User: What surface does this minibinder cover on DNA-directed RNA polymerase subunit Rpo11 from Thermoproteaceae?

Target: MLNLEILRLDDKHLEVKLKGESYTLFSPLVEYLSNDPDVEYVQFDVDHPLQENVYFKLKVRRGTPLEAVQRAVNTILADLEELEKGLLQ

Starting binder: SEEEARARLLAALVAVRAFRRFLEEGLTEEELLRLLDEEAEEVGDSEEFREAMEPYKEAFRRRFERRRRQ

Here is the predicted structure of the unmutated complex.
Amino acid sequence: MLNLEILRLDDKHLEVKLKGESYTLFSPLVEYLSNDPDVEYVQFDVDHPLQENVYFKLKVRRGTPLEAVQRAVNTILADLEELEKGLLQ
Amino acid sequence: SEEEARARLLAALVAVRAFRRFLEEGLTEEELLRLLDEEAEEVGDSEEFREAMEPYKEAFRRRFERRRRQ
Repeated sequence: MLNLEILRLDDKHLEVKLKGESYTLFSPLVEYLSNDPDVEYVQFDVDHPLQENVYFKLKVRRGTPLEAVQRAVNTILADLEELEKGLLQ
Repeated sequence: SEEEARARLLAALVAVRAFRRFLEEGLTEEELLRLLDEEAEEVGDSEEFREAMEPYKEAFRRRFERRRRQ
């Protein structure tokens, strides 16, 4: 079961704890956010090697954290769509 | 609000996960939309989540409409 708890949310910071989902979803998100010029830092940690807790931390220098996440998600979806278009079907 | 933020984050993660699976498994439009509803059950379906998911569902529907016209 996927469970997301907001640990911190303000003008510039977003920190969440996520249980039930792991590296697979957050690795691409962190990669896109780390390349975003409006993102000061992004980090995710797994609480323990086989634990299901993922801690995600994001600070932006401009805009809000949710705007940055939305941009990253939109880019991920656009890239997936572009991959589909490039494949001969 | 914190609940709105949580719902938006969950919807985004579910949408990405579902679309990746759609591409990997070759699902139909109807199967993708059904998958999103099934994922909603897993995350603890709420009105905030359903509202946050709707823009993604609409975007997928528009994409499928565009494909049919080509």

Advisor: It covers a largely hydrophobic patch of strands and helices, running from target L4 and I6 across L25, V73 and L77 to an acidic edge at E81 and E84. The binder's first helix supplies most contacts, assisted by its third. All structures and binding outcomes here are computed, not measured.

User: Would F19->Y + Y56->F be worth keeping?

Advisor: Not especially; predicted binding barely changes. On helix 1, Y19 adds a hydrogen bond to target E84, while on helix 3, F56 loses one to target Q70. The two hydroxyl changes may offset each other. The start remains the running best.

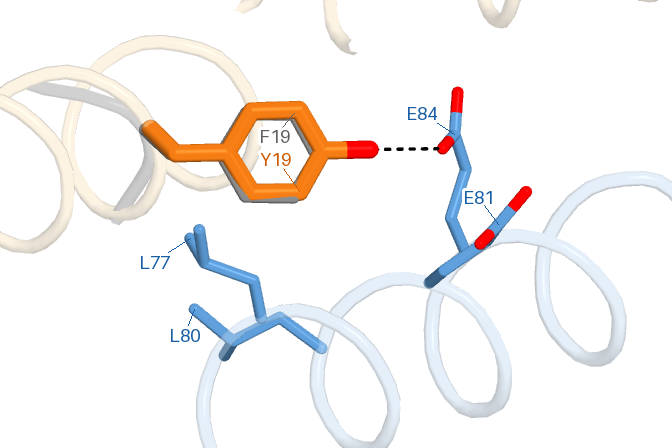
F19->Y beside target L77, L80, E81 and E84, with the old side chain gray, the new orange and target residues blue. Throughout, dashed lines are the polar contacts of just the one model drawn; the text follows the consensus of the predictions, so the two can differ.

User: Would L10->Y + A12->E be a gain or a loss?

Advisor: Neither, as modelled. On helix 1, Y10 adds hydrogen bonds to the backbone of target L2 and L4, and E12 reaches target Q70, which switches its hydrogen bond from binder Y56 to R8. The new bonds may only repay the cost of displacing water.

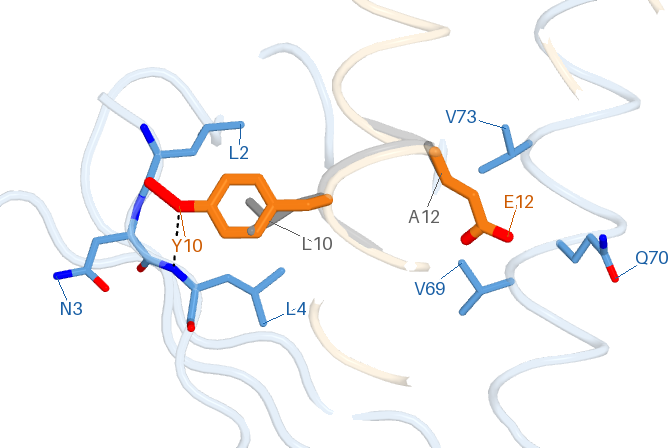
L10->Y + A12->E near target L2, L4, Q70 and V73.

User: Is binding enhanced by L13->W?

Advisor: No, the prediction is essentially unaltered. Midway along helix 1, leucine touches target L25 and F26. Tryptophan gives up F26 but reaches target L2, L18 and S22 and bonds to the backbone of E21. Its wider footprint brings no clear advantage.

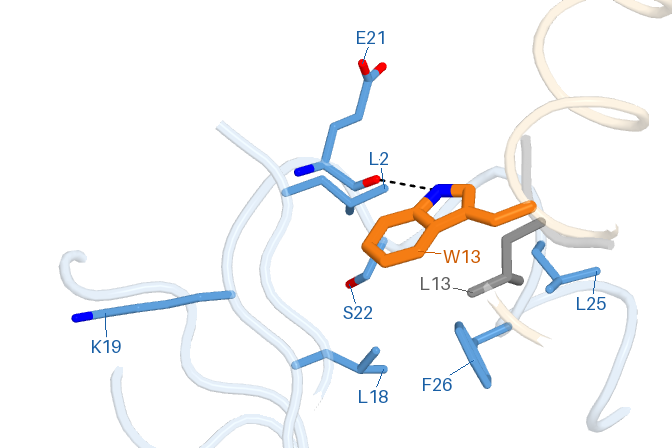
L13->W among target L2, L18, E21, S22, L25 and F26.

User: True or false: L9->Y + V43->F would outperform the running best.

Advisor: False, it is predicted to underperform badly, with no reliable placement on the target. Binder L9, on helix 1, had nestled among target L4, L14, L66 and V69, and V43, on helix 2, against target L2. Tyrosine may be too large and polar for that pocket, though either edit could be responsible.

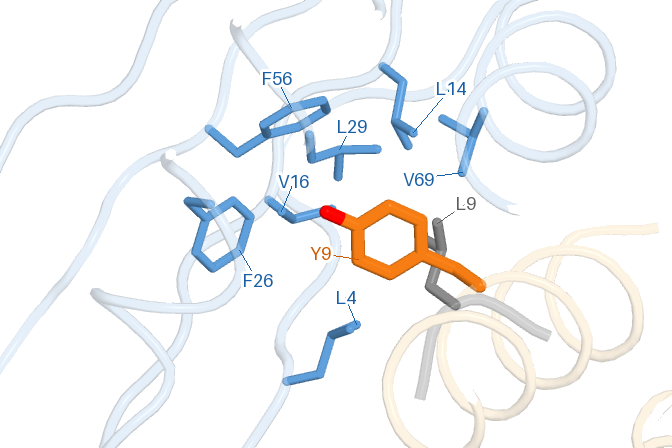
L9->Y among target L4, L14, V16 and V69.

User: How would you describe the impact of L10->M?

Advisor: Negligible, most likely, going by the prediction. Methionine lies against target L2 and L4 just as leucine does, suggesting that either hydrophobic chain serves here.

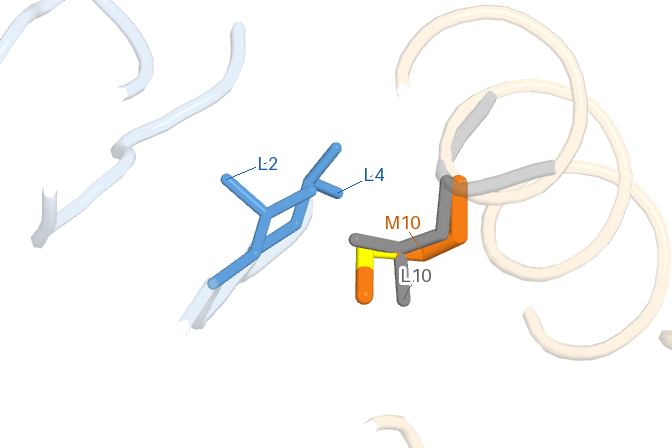
L10->M beside target L2 and L4.

User: If F19->Y + V43->A were adopted, would it be worth keeping?

Advisor: Yes, predicted binding improves, and this becomes the running best. Y19 retains the ring's contacts with target L77, L80 and E81 while its hydroxyl bonds to E84. The smaller A43 leaves target L2, and binder V16 gains target L25. Since F19->Y gave a tie alongside Y56->F, the accompanying edit seems to matter, but neither change here earns the credit alone.

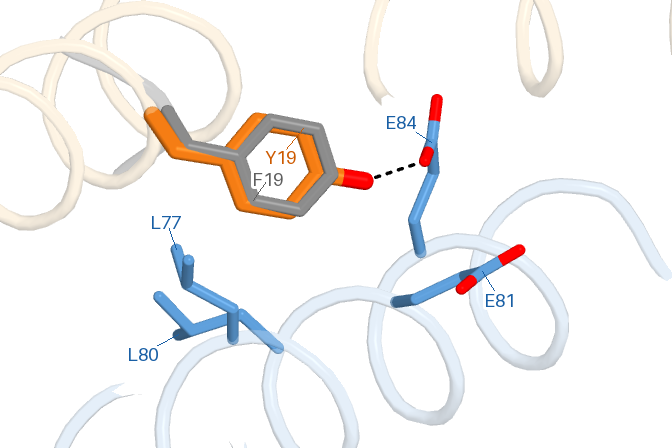
F19->Y with target L77, L80, E81 and E84.

User: Is R8->L + R17->K a gain or a loss from there?

Advisor: A predicted loss. On helix 1, position 8 leaves target L66 and only grazes Q70. K17 trades contact with target L2 for a salt bridge to E21, and binder V16 loses target L25. The new bridge apparently cannot make up for the lost packing.

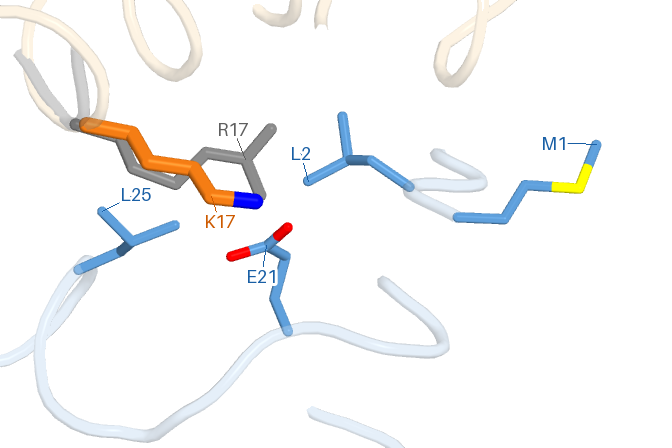
R17->K near target L2, E21 and L25.

User: Does the R20->M + F60->I variant enhance binding?

Advisor: No, modelled binding is diminished. R20, on helix 1, rests against target L80, which methionine merely brushes. On helix 3, I60 loses phenylalanine's faint contact with target L77. Both may loosen the fit against that target helix.

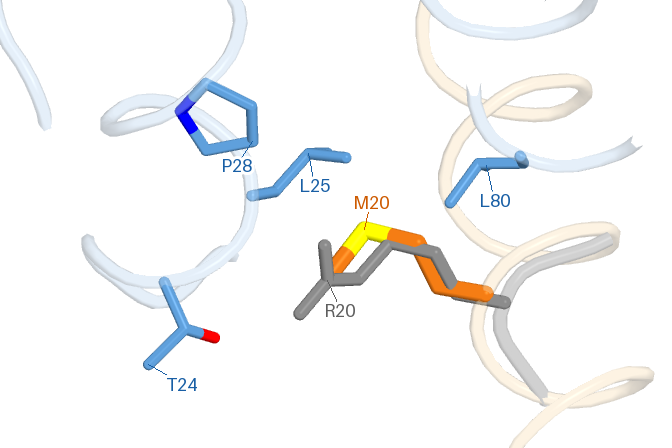
R20->M near target T24, L25 and L80.

User: True or false: R8->T + R66->Y would beat the running best.

Advisor: False, it is expected to underperform. T8 contacts target Q70 instead of L66, and binder Y56 loses its bond to Q70. On helix 3, Y66 forfeits the salt bridge to target E81, plausibly a cost of removing positive charge beside an acidic surface.

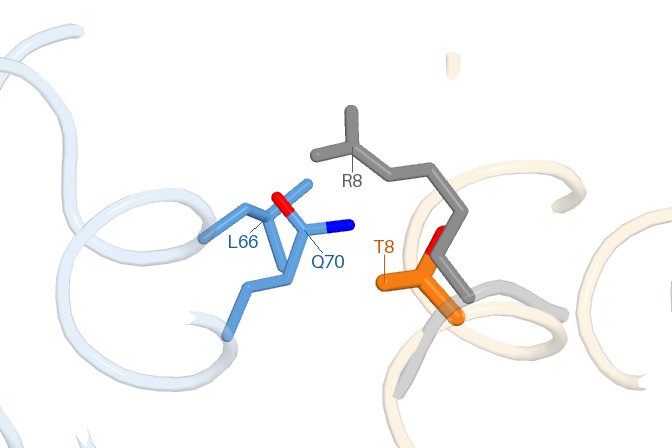
R8->T beside target L66 and Q70.

User: What impact would L13->V + A15->L have?

Advisor: Negative, most likely, in the prediction. On helix 1, V13 still meets target L25 and F26, and L15 settles against target L77. However, binder A12 loses target V73, and binder V16 loses target L25 and L77. Redistributing bulk may disturb how the helix sits.

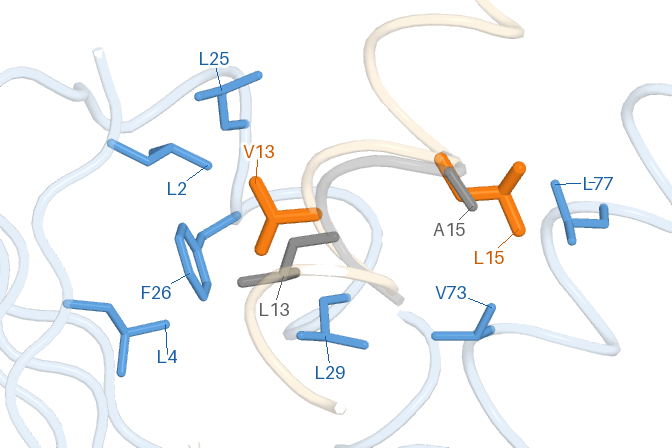
L13->V + A15->L with target L2, L25, F26, V73 and L77.

User: Would L10->W + F60->W be worth adopting?

Advisor: No, computed binding declines. W10 leaves target L2 for S22 and L25, while binder V16 loses that same L25, perhaps crowded out. W60 only skims target L77, as phenylalanine does.

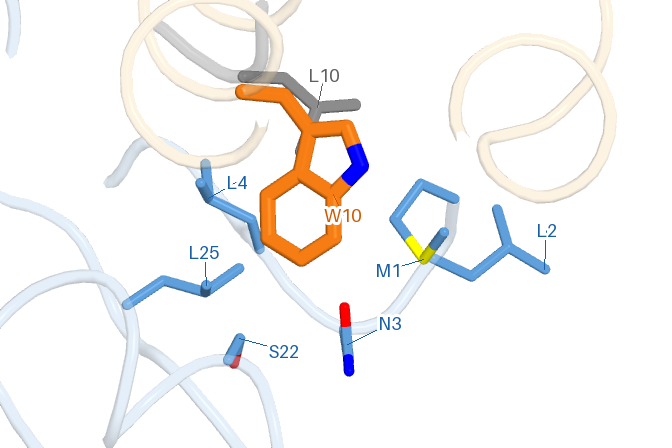
L10->W near target L2, L4, S22 and L25.

User: Would E2->L + L13->K be a gain or a loss?

Advisor: A loss, as predicted. At the start of helix 1, the new leucine keeps target I6 and adds target L9. K13 exchanges target F26 for L2 and brings a charge into hydrophobic surroundings, a plausible but unisolated cause.

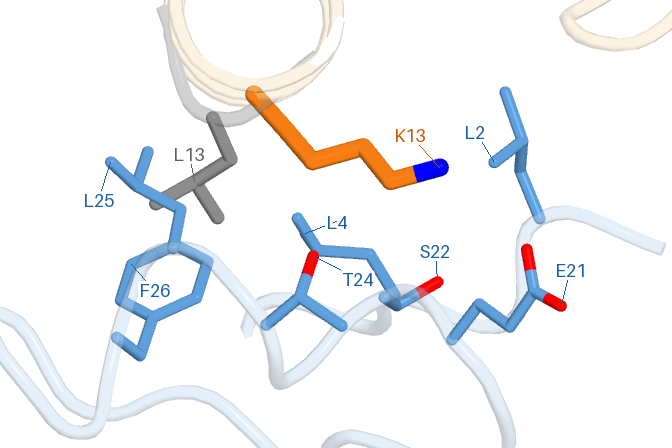
L13->K among target L2, L25 and F26.

User: Is binding enhanced by L9->A + Y19->T?

Advisor: No, predicted binding is greatly diminished, and no dependable bound arrangement emerges. Binder L9 had contacted target L14 and V69, while Y19 spanned target L77 to E84. Shrinking both probably removes support at two separate points along helix 1.

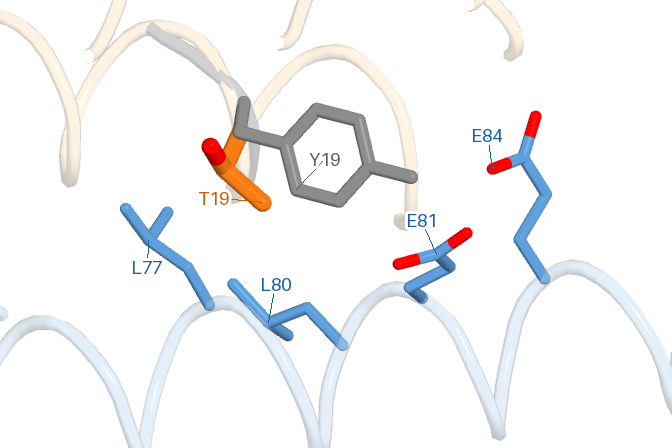
Y19->T, laid onto the earlier design's pose, near target L77, L80, E81 and E84.

User: True or false: F22->K would outperform the running best.

Advisor: True, it is predicted to, and it is carried forward. Late in helix 1, phenylalanine hardly reaches target E84, whereas lysine forms a salt bridge with it. Binder Y19 also closes against E84, and F60 against target L77. This single edit suggests that a positive charge suits the acidic edge better than a ring does here.

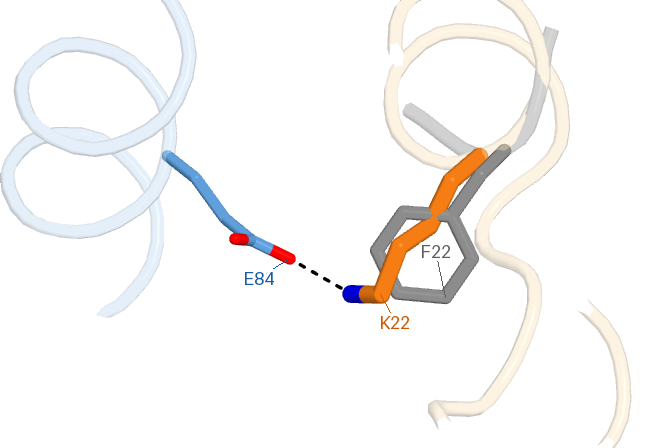
F22->K beside target E84.

User: How would you describe the impact of R6->K + R63->L?

Advisor: Most likely negligible for predicted binding, so the running best stands. K6, on helix 1, loses a hydrogen bond to the backbone of target L4. L63, on helix 3, touches target E81 without the former salt bridge. New contacts, from binder E42 to target M1 and binder R67 to the backbone of E81, may compensate.

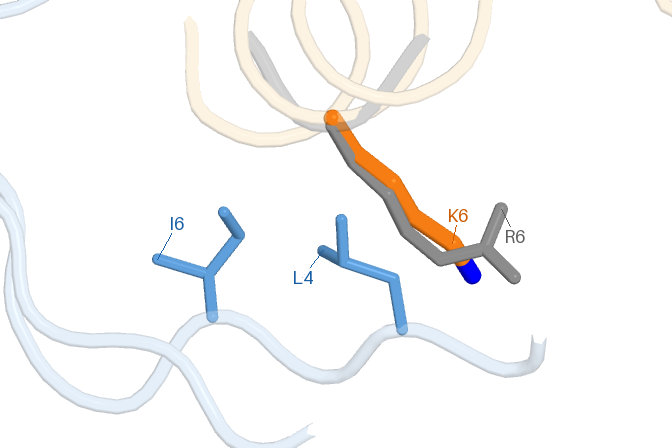
R6->K beside target L4 and I6.

User: If A12->G + R67->M were adopted, would it be worth keeping?

Advisor: Yes, modelled binding improves, making this the running best. G12 nearly loses touch with target V73, and M67, on helix 3, lies against target E84 in place of a salt bridge. Binder E42 gains target M1, but other packing is lost, including binder L10 against target L4. These contacts do not explain the gain.

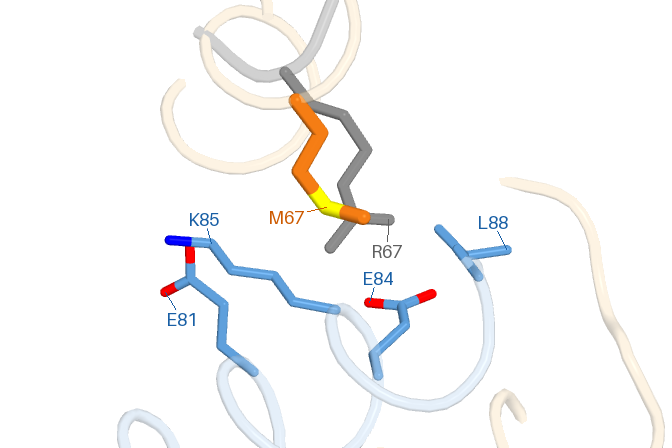
R67->M near target E81, E84, K85 and L88.

User: Which design is best overall, and what does this target want?

Advisor: The best carries A12->G + F19->Y + F22->K + V43->A + R67->M. It is predicted to bind far better than the start, with a confidently modelled interface.

Final binder: SEEEARARLLAGLVAVRAYRRKLEEGLTEEELLRLLDEEAEEAGDSEEFREAMEPYKEAFRRRFERMRRQ

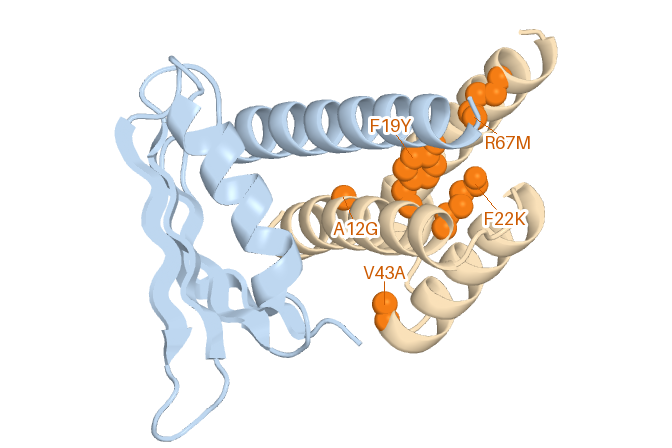
The final complex, with the target pale blue, the binder pale orange and side chains that differ from the start as orange spheres.

The predictions favor a hydrophobic stripe along binder helix 1: L9 against target L4, L14 and V69, L13 against target L18 and L25, and V16 against target L25, I76 and L77. Binder Y19 links that stripe to the acidic edge, with its ring on target L77 and L80 and its hydroxyl at E84. On helix 3, aromatic Y56 and F60 also cover target L77.

At the edge, they favor lysine at binder 22 for target E84, while binder R63 and R66 pair with target E81. Not every salt bridge is needed, since methionine serves at binder 67. Small residues are accommodated at binder 12 and 43, and extra bulk at 10 or 13 brings no predicted gain.

The warnings come from paired edits, so individual blame is uncertain. Above all, the predictions discourage resizing binder L9 while enlarging position 43 or removing the ring at 19. They also favor keeping the binder's arginines at 8, 17, 20 and 66, and avoiding a shorter or charged side chain at 13.